# Mutating a minibinder against a Brucellaceae DUF1311 protein

The target is a DUF1311 domain-containing protein from Brucellaceae.

Target sequence: MLMGEYFRIGAGIEDYIMHKILYYIVALIFLPSSVMAGNLSENMEKRVLTELANRSGISVSDLQLMLDDCELNKRNMNLCAFQRAIQAELLLGDAIKMTGAKTDSDYAAWKKQLQARCHADADKETGSGAILPNIISECKELAMLAERYTILGAESFPPPPQPPHKWD

Starting binder sequence: KRFEPETEEAGRRRMLEFVRYAYRLARALGDEKAARFAERVRRDGEERGYFPFRDKLNVMRLLNRLVEEAAA

Folding the sequences together gives this model.
């Protein structure tokens, strides 16, 4: 009784955040979130390794050994950075597919432009050609993570869901 | 339809929004180290007038982790 009235009187900032949480949660809840989250994580790891193997020409089994030791040498550092960039790319691709924010053609063109920009930026920053692929990969990772949150609505990023203790 | 790259000023504003959001998520999750890091990046970025590349990348990685933790 008083809990219901107190809930409606809640602070404006909390109401604003709850509204954003609701939209985000509604979008996730129509997919079984705990099962989907677990499946997406395992599927994402396999998708990333498959894509990395395809792009690098290195077998999945060899990649798994190399990616276990990112600091061993420059090649492993570059591959680990490439792995993270591919994960960001696949996450962005999934967000684009879900929202329709870009056509396949627009996304391909955007990625090509990003590659060119990251290469140009890396050329300006590098003192060593041996780590250039790592720098390019990190530049792409940053842009893809930022674009994904832009597409999903940056101002609508939910805070962690607060348990509805008042509504138990 | 075609997505244009952000201007430098728009990119700085967007990054500041991400930093502030990461701070709010870290505080909500009780992750004090993450909250201090986000506040440092915010302060230094506003004082400098730009965010260094490494700070931007680390904030976006942090935000991705915090969102995953919030969803778990």

All structures and binding effects described here are computed estimates, which only experiments could confirm.

## Candidate 1

The mutation K56->G is predicted to impair binding severely. In the starting design, which remains the parent, K56 on binder helix 3 lies against target L142. Glycine hardly reaches that leucine. The loss probably reflects the missing hydrocarbon stem of lysine, and glycine may also loosen the helix.

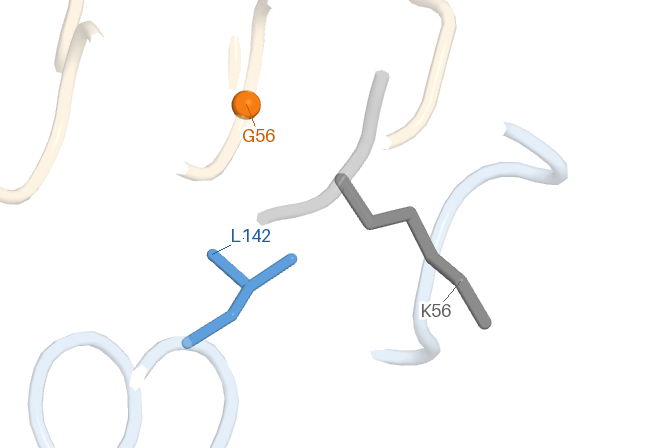
K56->G beside target L142, with the old side chain in gray, the new residue in orange and the target in blue. In every panel, a dashed line is a polar contact in that particular model; the discussion ignores those that don't recur across predictions.

## Candidate 2

L25->I/L63->M/N64->L is superior by the score and becomes the parent. On helix 3, N64 only grazes target R148 and Y149, whereas L64 meets target L91 and hydrogen-bonds through its backbone to Y149. M63 keeps the packing on Y149 and adds a backbone hydrogen bond to it, while I25 on helix 1 loses target P160. The new leucine pairing plausibly helps, though this comparison cannot separate the mutations.

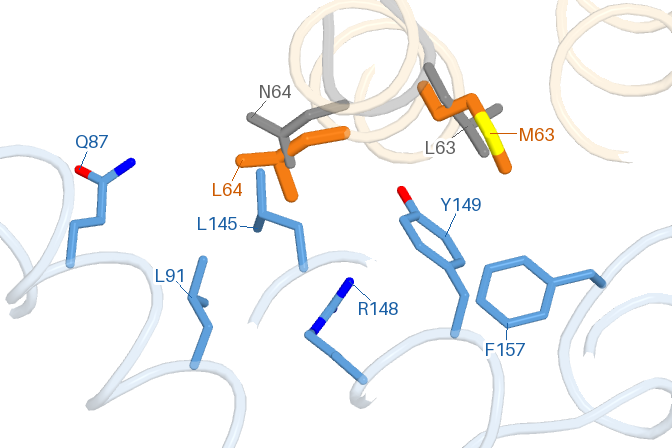
N64->L/L63->M near target L91, R148 and Y149.

## Candidate 3

With R13->K/K56->Q/L64->D/V67->E, the binder is far inferior by the score. Q56 only brushes target L142, and D64 gives up target L91 and the bond to Y149. E67 trades target F157 for Y149 and a salt bridge with R148, while position 13 stays outside the interface. Placing a carboxylate where leucine met leucine is one likely cost.

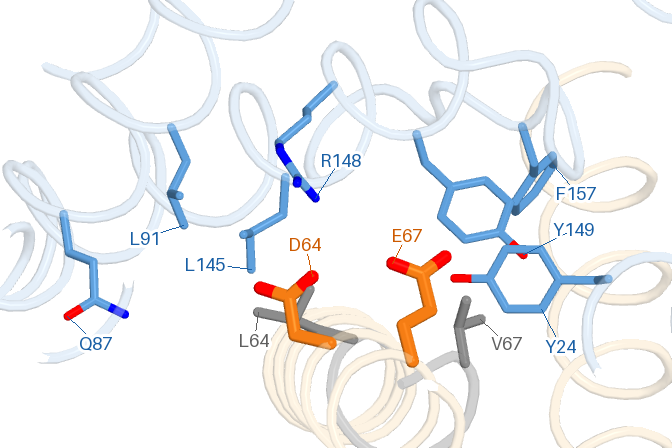
L64->D/V67->E among target L91, R148, Y149 and F157.

## Candidate 4

K1->R/F18->I/R54->K/L57->F is predicted to impair binding greatly. In the parent, F18 touches target Y149, R54 pairs with target E138, and L57 fits against target E138, E141 and L142; K1 has no lasting partner. The variant cannot be placed reliably on the target, so its contacts offer no explanation. Preserving charge and hydrophobicity is evidently not enough.

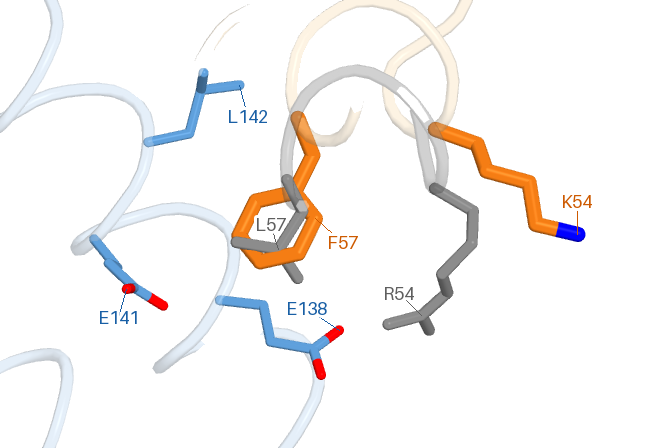
R54->K/L57->F beside target E138, E141 and L142.

## Candidate 5

The combination F3->M/F18->D/Y21->F is inferior by the score. On helix 1, D18 keeps little of the phenylalanine's contact with target Y149, and position 21 moves from target F157 to I21 and Y149. Binder V67 also loses F157, and position 3 remains unengaged. Replacing an aromatic ring with a small acid beside tyrosine may contribute to the decline.

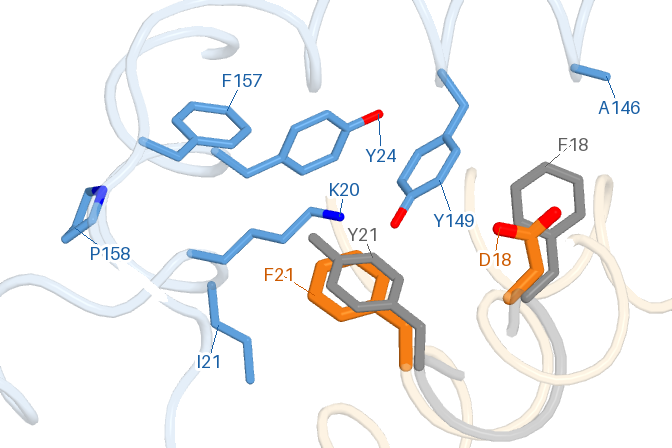
F18->D/Y21->F near target I21, Y149 and F157.

## Candidate 6

On its own, L64->N is predicted to impair binding sharply. Asparagine retains the backbone hydrogen bond to target Y149 and adds a bond to target R148, but it leaves target L91. In this parent, the new polar interaction appears to be poor compensation for hydrophobic packing, and L64 stays.

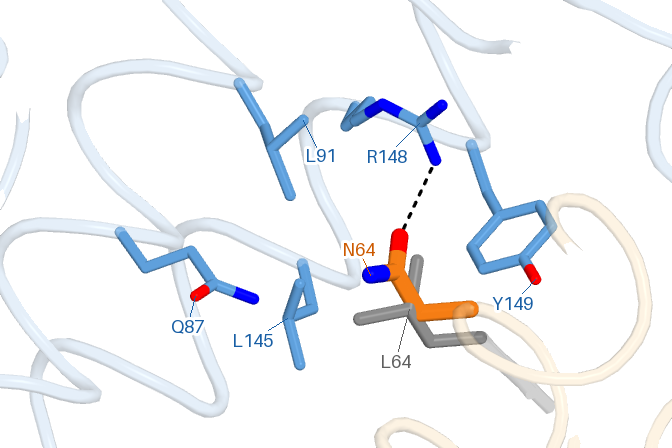
L64->N with target L91, R148 and Y149.

## Candidate 7

R20->E/F53->Y/D55->S/M63->L yields a candidate that is inferior by the score. Y53 on helix 3 preserves the packing against target E138, C139 and L142 and bonds to the backbones of E138 and C139. E20 reaches target W167, L63 holds target Y149, and position 55 stays unengaged. Binder R14 gains bonds to target A146 and T150. These mostly added contacts do not explain the decline.

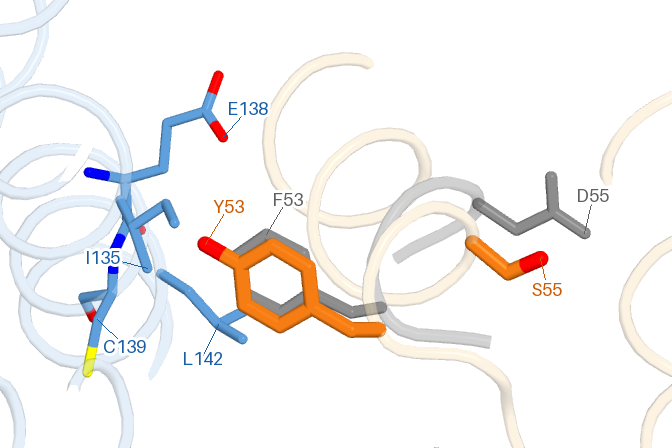
F53->Y/D55->S near target E138, C139 and L142.

## Candidate 8

R2->P is predicted to improve binding and is carried forward. R2, in the binder's N-terminal loop, has no stable partner, but proline rests against target T150 and I151. As the binder resettles, its F3 gains target L92, I96 and K102. Proline restricts the backbone, so it may both supply a nonpolar surface and position the neighboring ring.

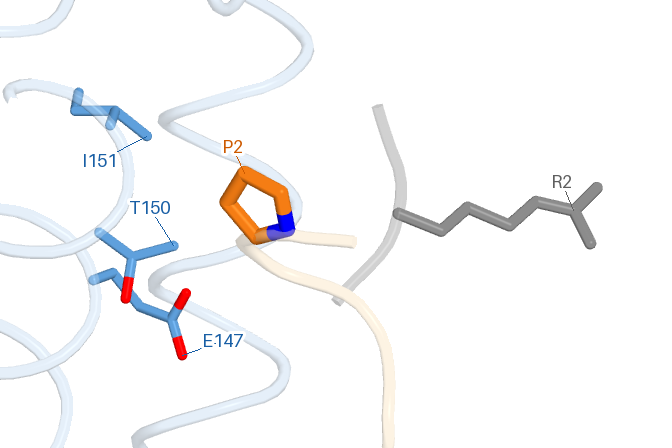
R2->P near target E147, T150 and I151, with the old binder overlaid on the new pose.

## Candidate 9

R20->E/G45->R/F53->L/R54->Q is markedly inferior by the score. L53 keeps target L142 but loses E138 and C139. Q54 reduces the salt bridge with E138 to a hydrogen bond and meets target H19 and Y23. E20 bonds to target W167, and R45 on helix 2 skims target E5. The binder adopts a different orientation, perhaps because its hold around E138 is weakened.

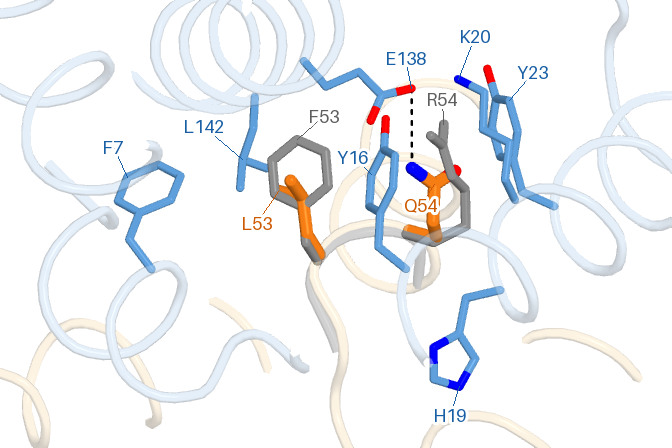
F53->L/R54->Q near target H19, Y23, E138 and L142, with the old binder overlaid on the new pose.

## Candidate 10

Introducing Y23->V/R54->N/R61->D is predicted to impair binding severely. In the parent, R54 pairs with target E138 and R61 with both E138 and E141, while binder Y23 has no regular contact. No dependable complex emerges for the variant. Removing both arginines and facing the acidic patch with aspartate is a plausible cause, even though R61 sits near positively charged target R84.

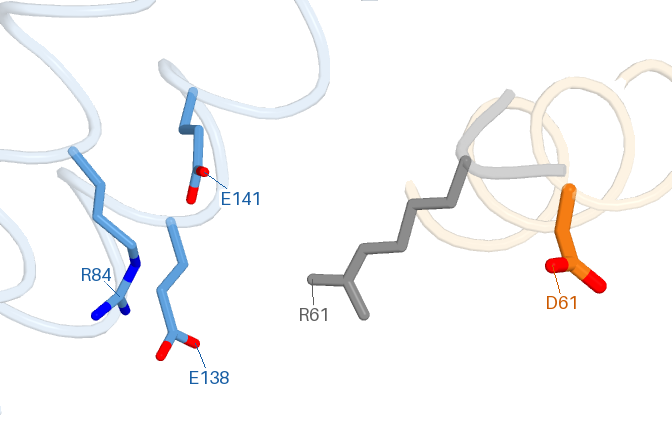
R61->D beside target R84, E138 and E141.

## Candidate 11

A71->L is inferior to the parent by the score. At the end of helix 3, a glancing contact with target I29 gives way to an equally faint one with target Y24. Meanwhile, binder P2 loses target T150 and I151, and binder F3 loses target L92. The extra bulk seems to displace the binder without earning useful packing.

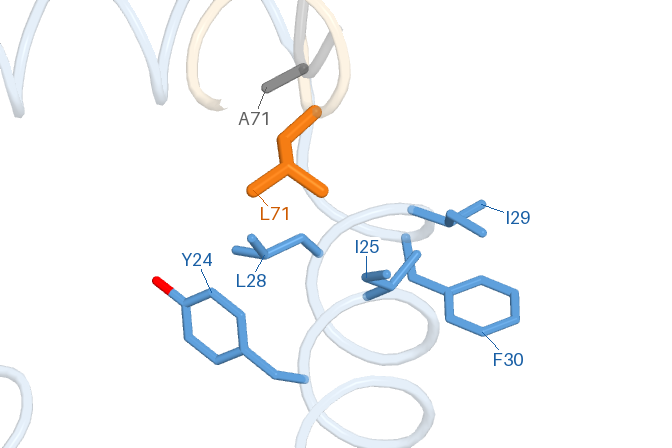
A71->L near target Y24, I29 and F30.

## Candidate 12

E17->G leaves predicted binding essentially unchanged, so the parent is retained. E17 on helix 1 has no consistent contact, and glycine only grazes target E155 and F157. Binder F3 gains target Y107 and binder R24 gains target P163 and W167, while Y21 loses its hydrogen bond to F157 and V67 its packing there. The gains and losses may cancel.

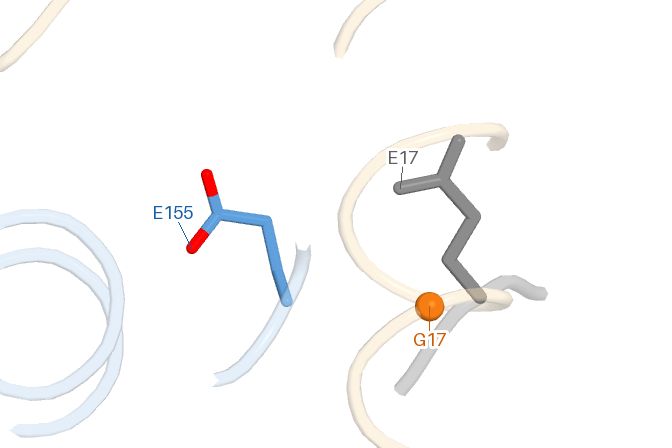
E17->G beside target E155.

## Candidate 13

L64->N, now in the parent carrying P2, is predicted to impair binding. N64 bonds to target R148 but loses both target L91 and the backbone bond to Y149. Binder E68 gains a salt bridge with R148, yet F3 leaves target L92 and K102, and R14 loses its pairing with target E147. Again, polar gains apparently fail to replace lost packing.

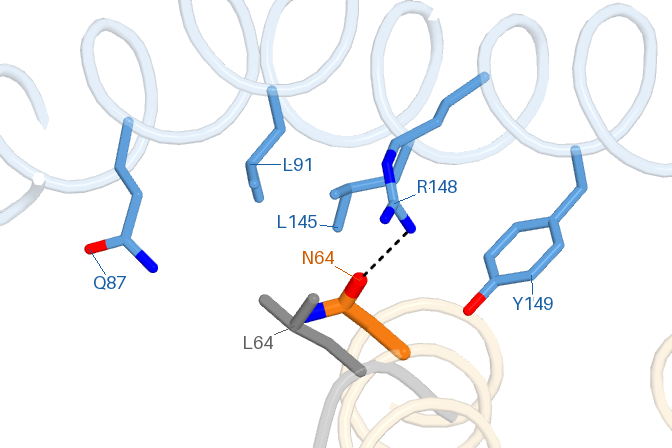
L64->N among target L91, L145, R148 and Y149.

## Candidate 14

The single mutation M15->R is inferior by the score. M15 on helix 1 makes no sustained contact, and arginine scarcely reaches target A146. The binder moves, and its F18 separates from target Y149. The effect may be indirect, with the new charge disturbing how helix 1 sits.

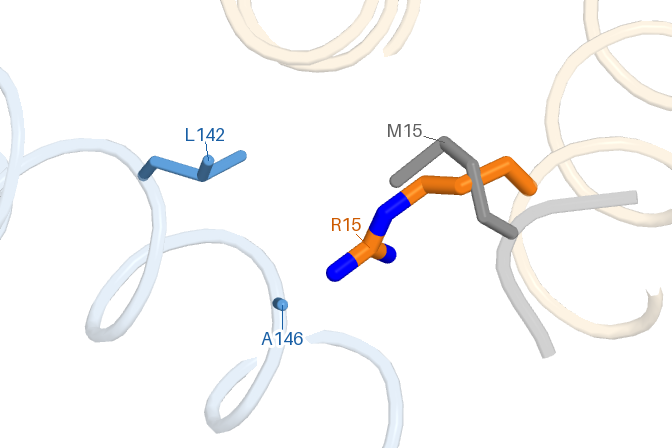
M15->R near target L142 and A146.

## Candidate 15

Together, R20->L/Y21->A/M60->L are predicted to impair binding. A21 loses the tyrosine's packing and hydrogen bond with target F157. L60 on helix 3 keeps methionine's partners, target L142, L145, A146 and Y149, and position 20 remains free. The binder's N-terminal loop gains target L114 but leaves L92, T150 and I151. Either set of losses could matter, and no single mutation can be blamed.

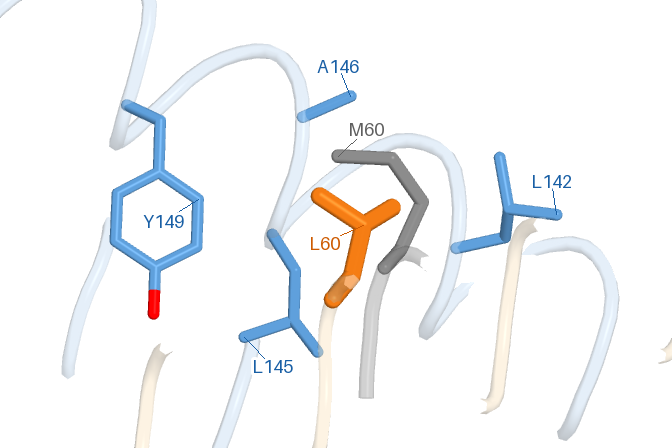
M60->L against target L142, L145, A146 and Y149.

## Candidate 16

P2->N makes the binder inferior by the score. Proline's packing against target T150 and I151 is replaced by a hydrogen bond from the binder backbone to target W110. Binder F3 moves from target L92, I96 and K102 to L114 and R117. This supports the idea that proline helps seat the loop.

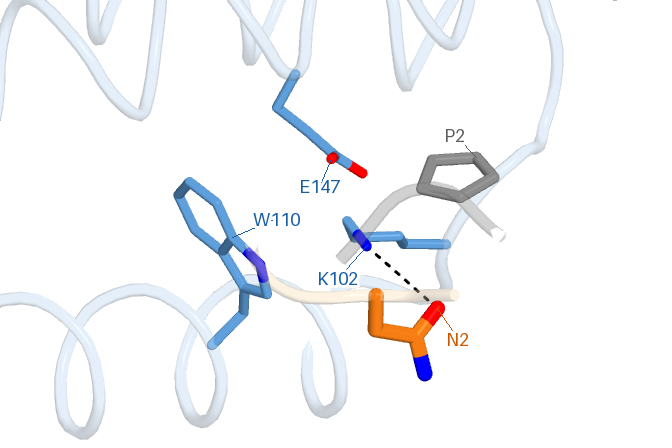
P2->N near target K102, W110 and E147, with the old binder overlaid on the new pose.

## Candidate 17

R20->E/R54->E/K56->Q/V67->E is about level with the parent by the score and is not adopted. E54 exchanges the salt bridge with target E138 for contact with Y16. Q56 retains target L142, touches Y6 and bonds to the backbones of target E5 and F7. E67 keeps target F157 and pairs with R148, while E20 stays unengaged. The binder's loop slides from target T150, I151 and L92 toward W110 and Q113. New interactions may offset those lost.

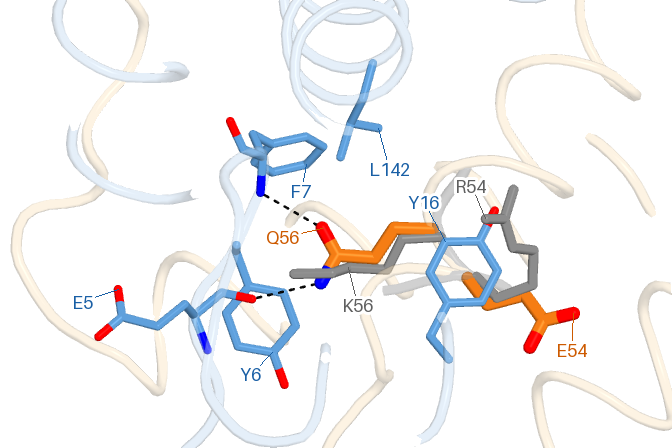
R54->E/K56->Q near target E5, F7, Y16 and L142, with the old binder overlaid on the new pose.

## Candidate 18

Y23->R/M63->R/E68->N/A71->L is predicted to impair binding greatly. In the parent, M63 lies against target Y149, E68 and A71 just brush target S41 and I29, respectively, and binder Y23 is unengaged. The variant has no trustworthy placement, leaving the cause uncertain. A71->L is unfavorable alone, and a charge at nonpolar position 63 may add to the cost.

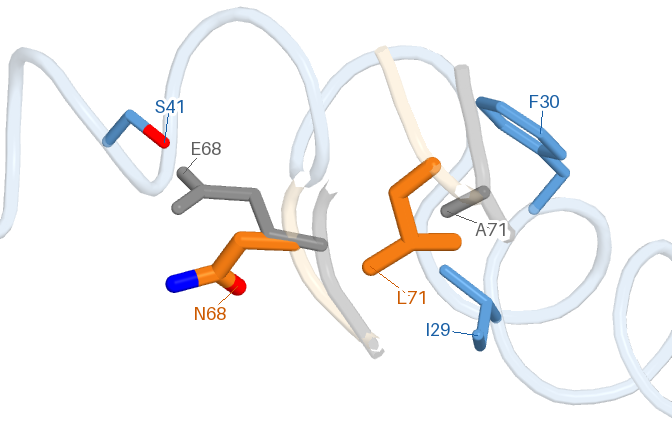
E68->N/A71->L near target I29, F30 and S41, with the variant overlaid on the parent's pose.

## Candidate 19

E17->G/Y21->A/M63->L/L64->N is superior by the score and replaces the parent. A21 loses a hydrogen bond but still touches target F157, G17 skims target A154 and E155, and L63 retains target Y149. N64 leaves target L91 but now nestles against L145 and Y149, hydrogen-bonding to the latter. Binder F18 gains A154 and E155, and R14 gains E155, although M60 loses target A146 and V67 loses F157.

Smaller residues at 17 and 21 may let helix 1 approach the target loop more closely. Because E17->G alone is neutral and L64->N alone is unfavorable, the benefit appears to depend on the combination.

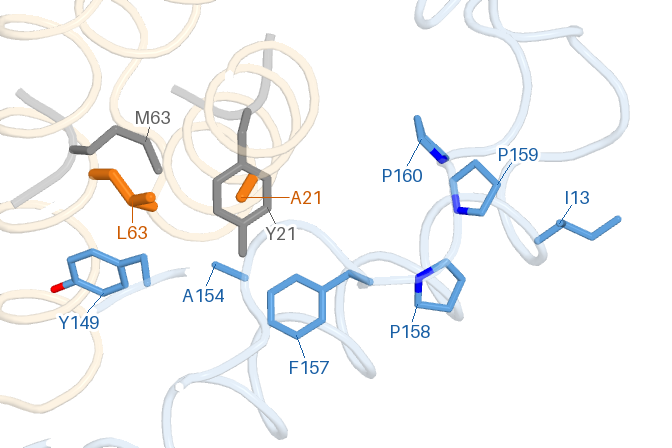
Y21->A/M63->L near target Y149, A154 and F157.

## The final design and what the target wants

Candidate 19 is the best design overall, far superior to the start by the score, with a confidently modelled interface. Positions 63 and 64 have returned to their starting residues, leaving the net mutations R2->P/E17->G/Y21->A/L25->I.

Final binder sequence: KPFEPETEEAGRRRMLGFVRAAYRIARALGDEKAARFAERVRRDGEERGYFPFRDKLNVMRLLNRLVEEAAA

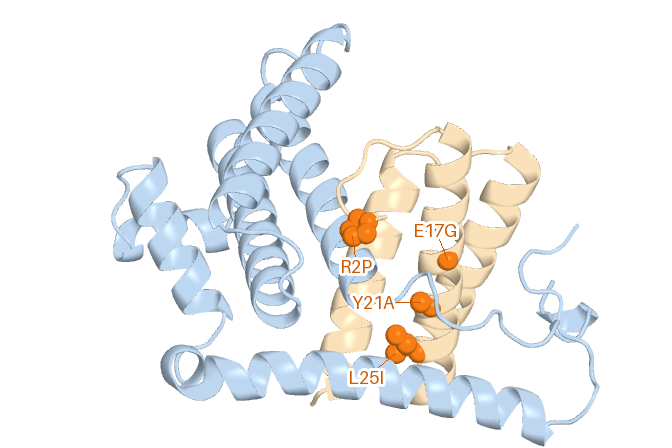
The final complex, with the target in pale blue, the binder in pale orange and side chains that differ from the start as orange spheres.

The predictions favor a largely hydrophobic face on binder helix 3, with F53, L57, M60, L63 and V67 covering the target helix from E138 to Y149. Position 56 appears to need a side chain long enough to reach target L142. R54 and R61 complement target E138 and E141, although the charge at 54 can be reversed when other contacts compensate. Position 64 does best when it packs, with leucine preferred in direct comparisons and asparagine accommodated in the final combination.

Elsewhere on the binder, the predictions favor proline at 2, with F3 seated against target L92, I96 and W110. On helix 1, they favor an aromatic F18 beside target Y149, R14 paired with target E147, and small residues at 17 and 21 in the final setting. They argue against glycine at 56, arginine at 15 and leucine at 71. Less certainly, because these mutations come only in groups, they also discourage acids at 18, 61 and 64 and arginine at 63.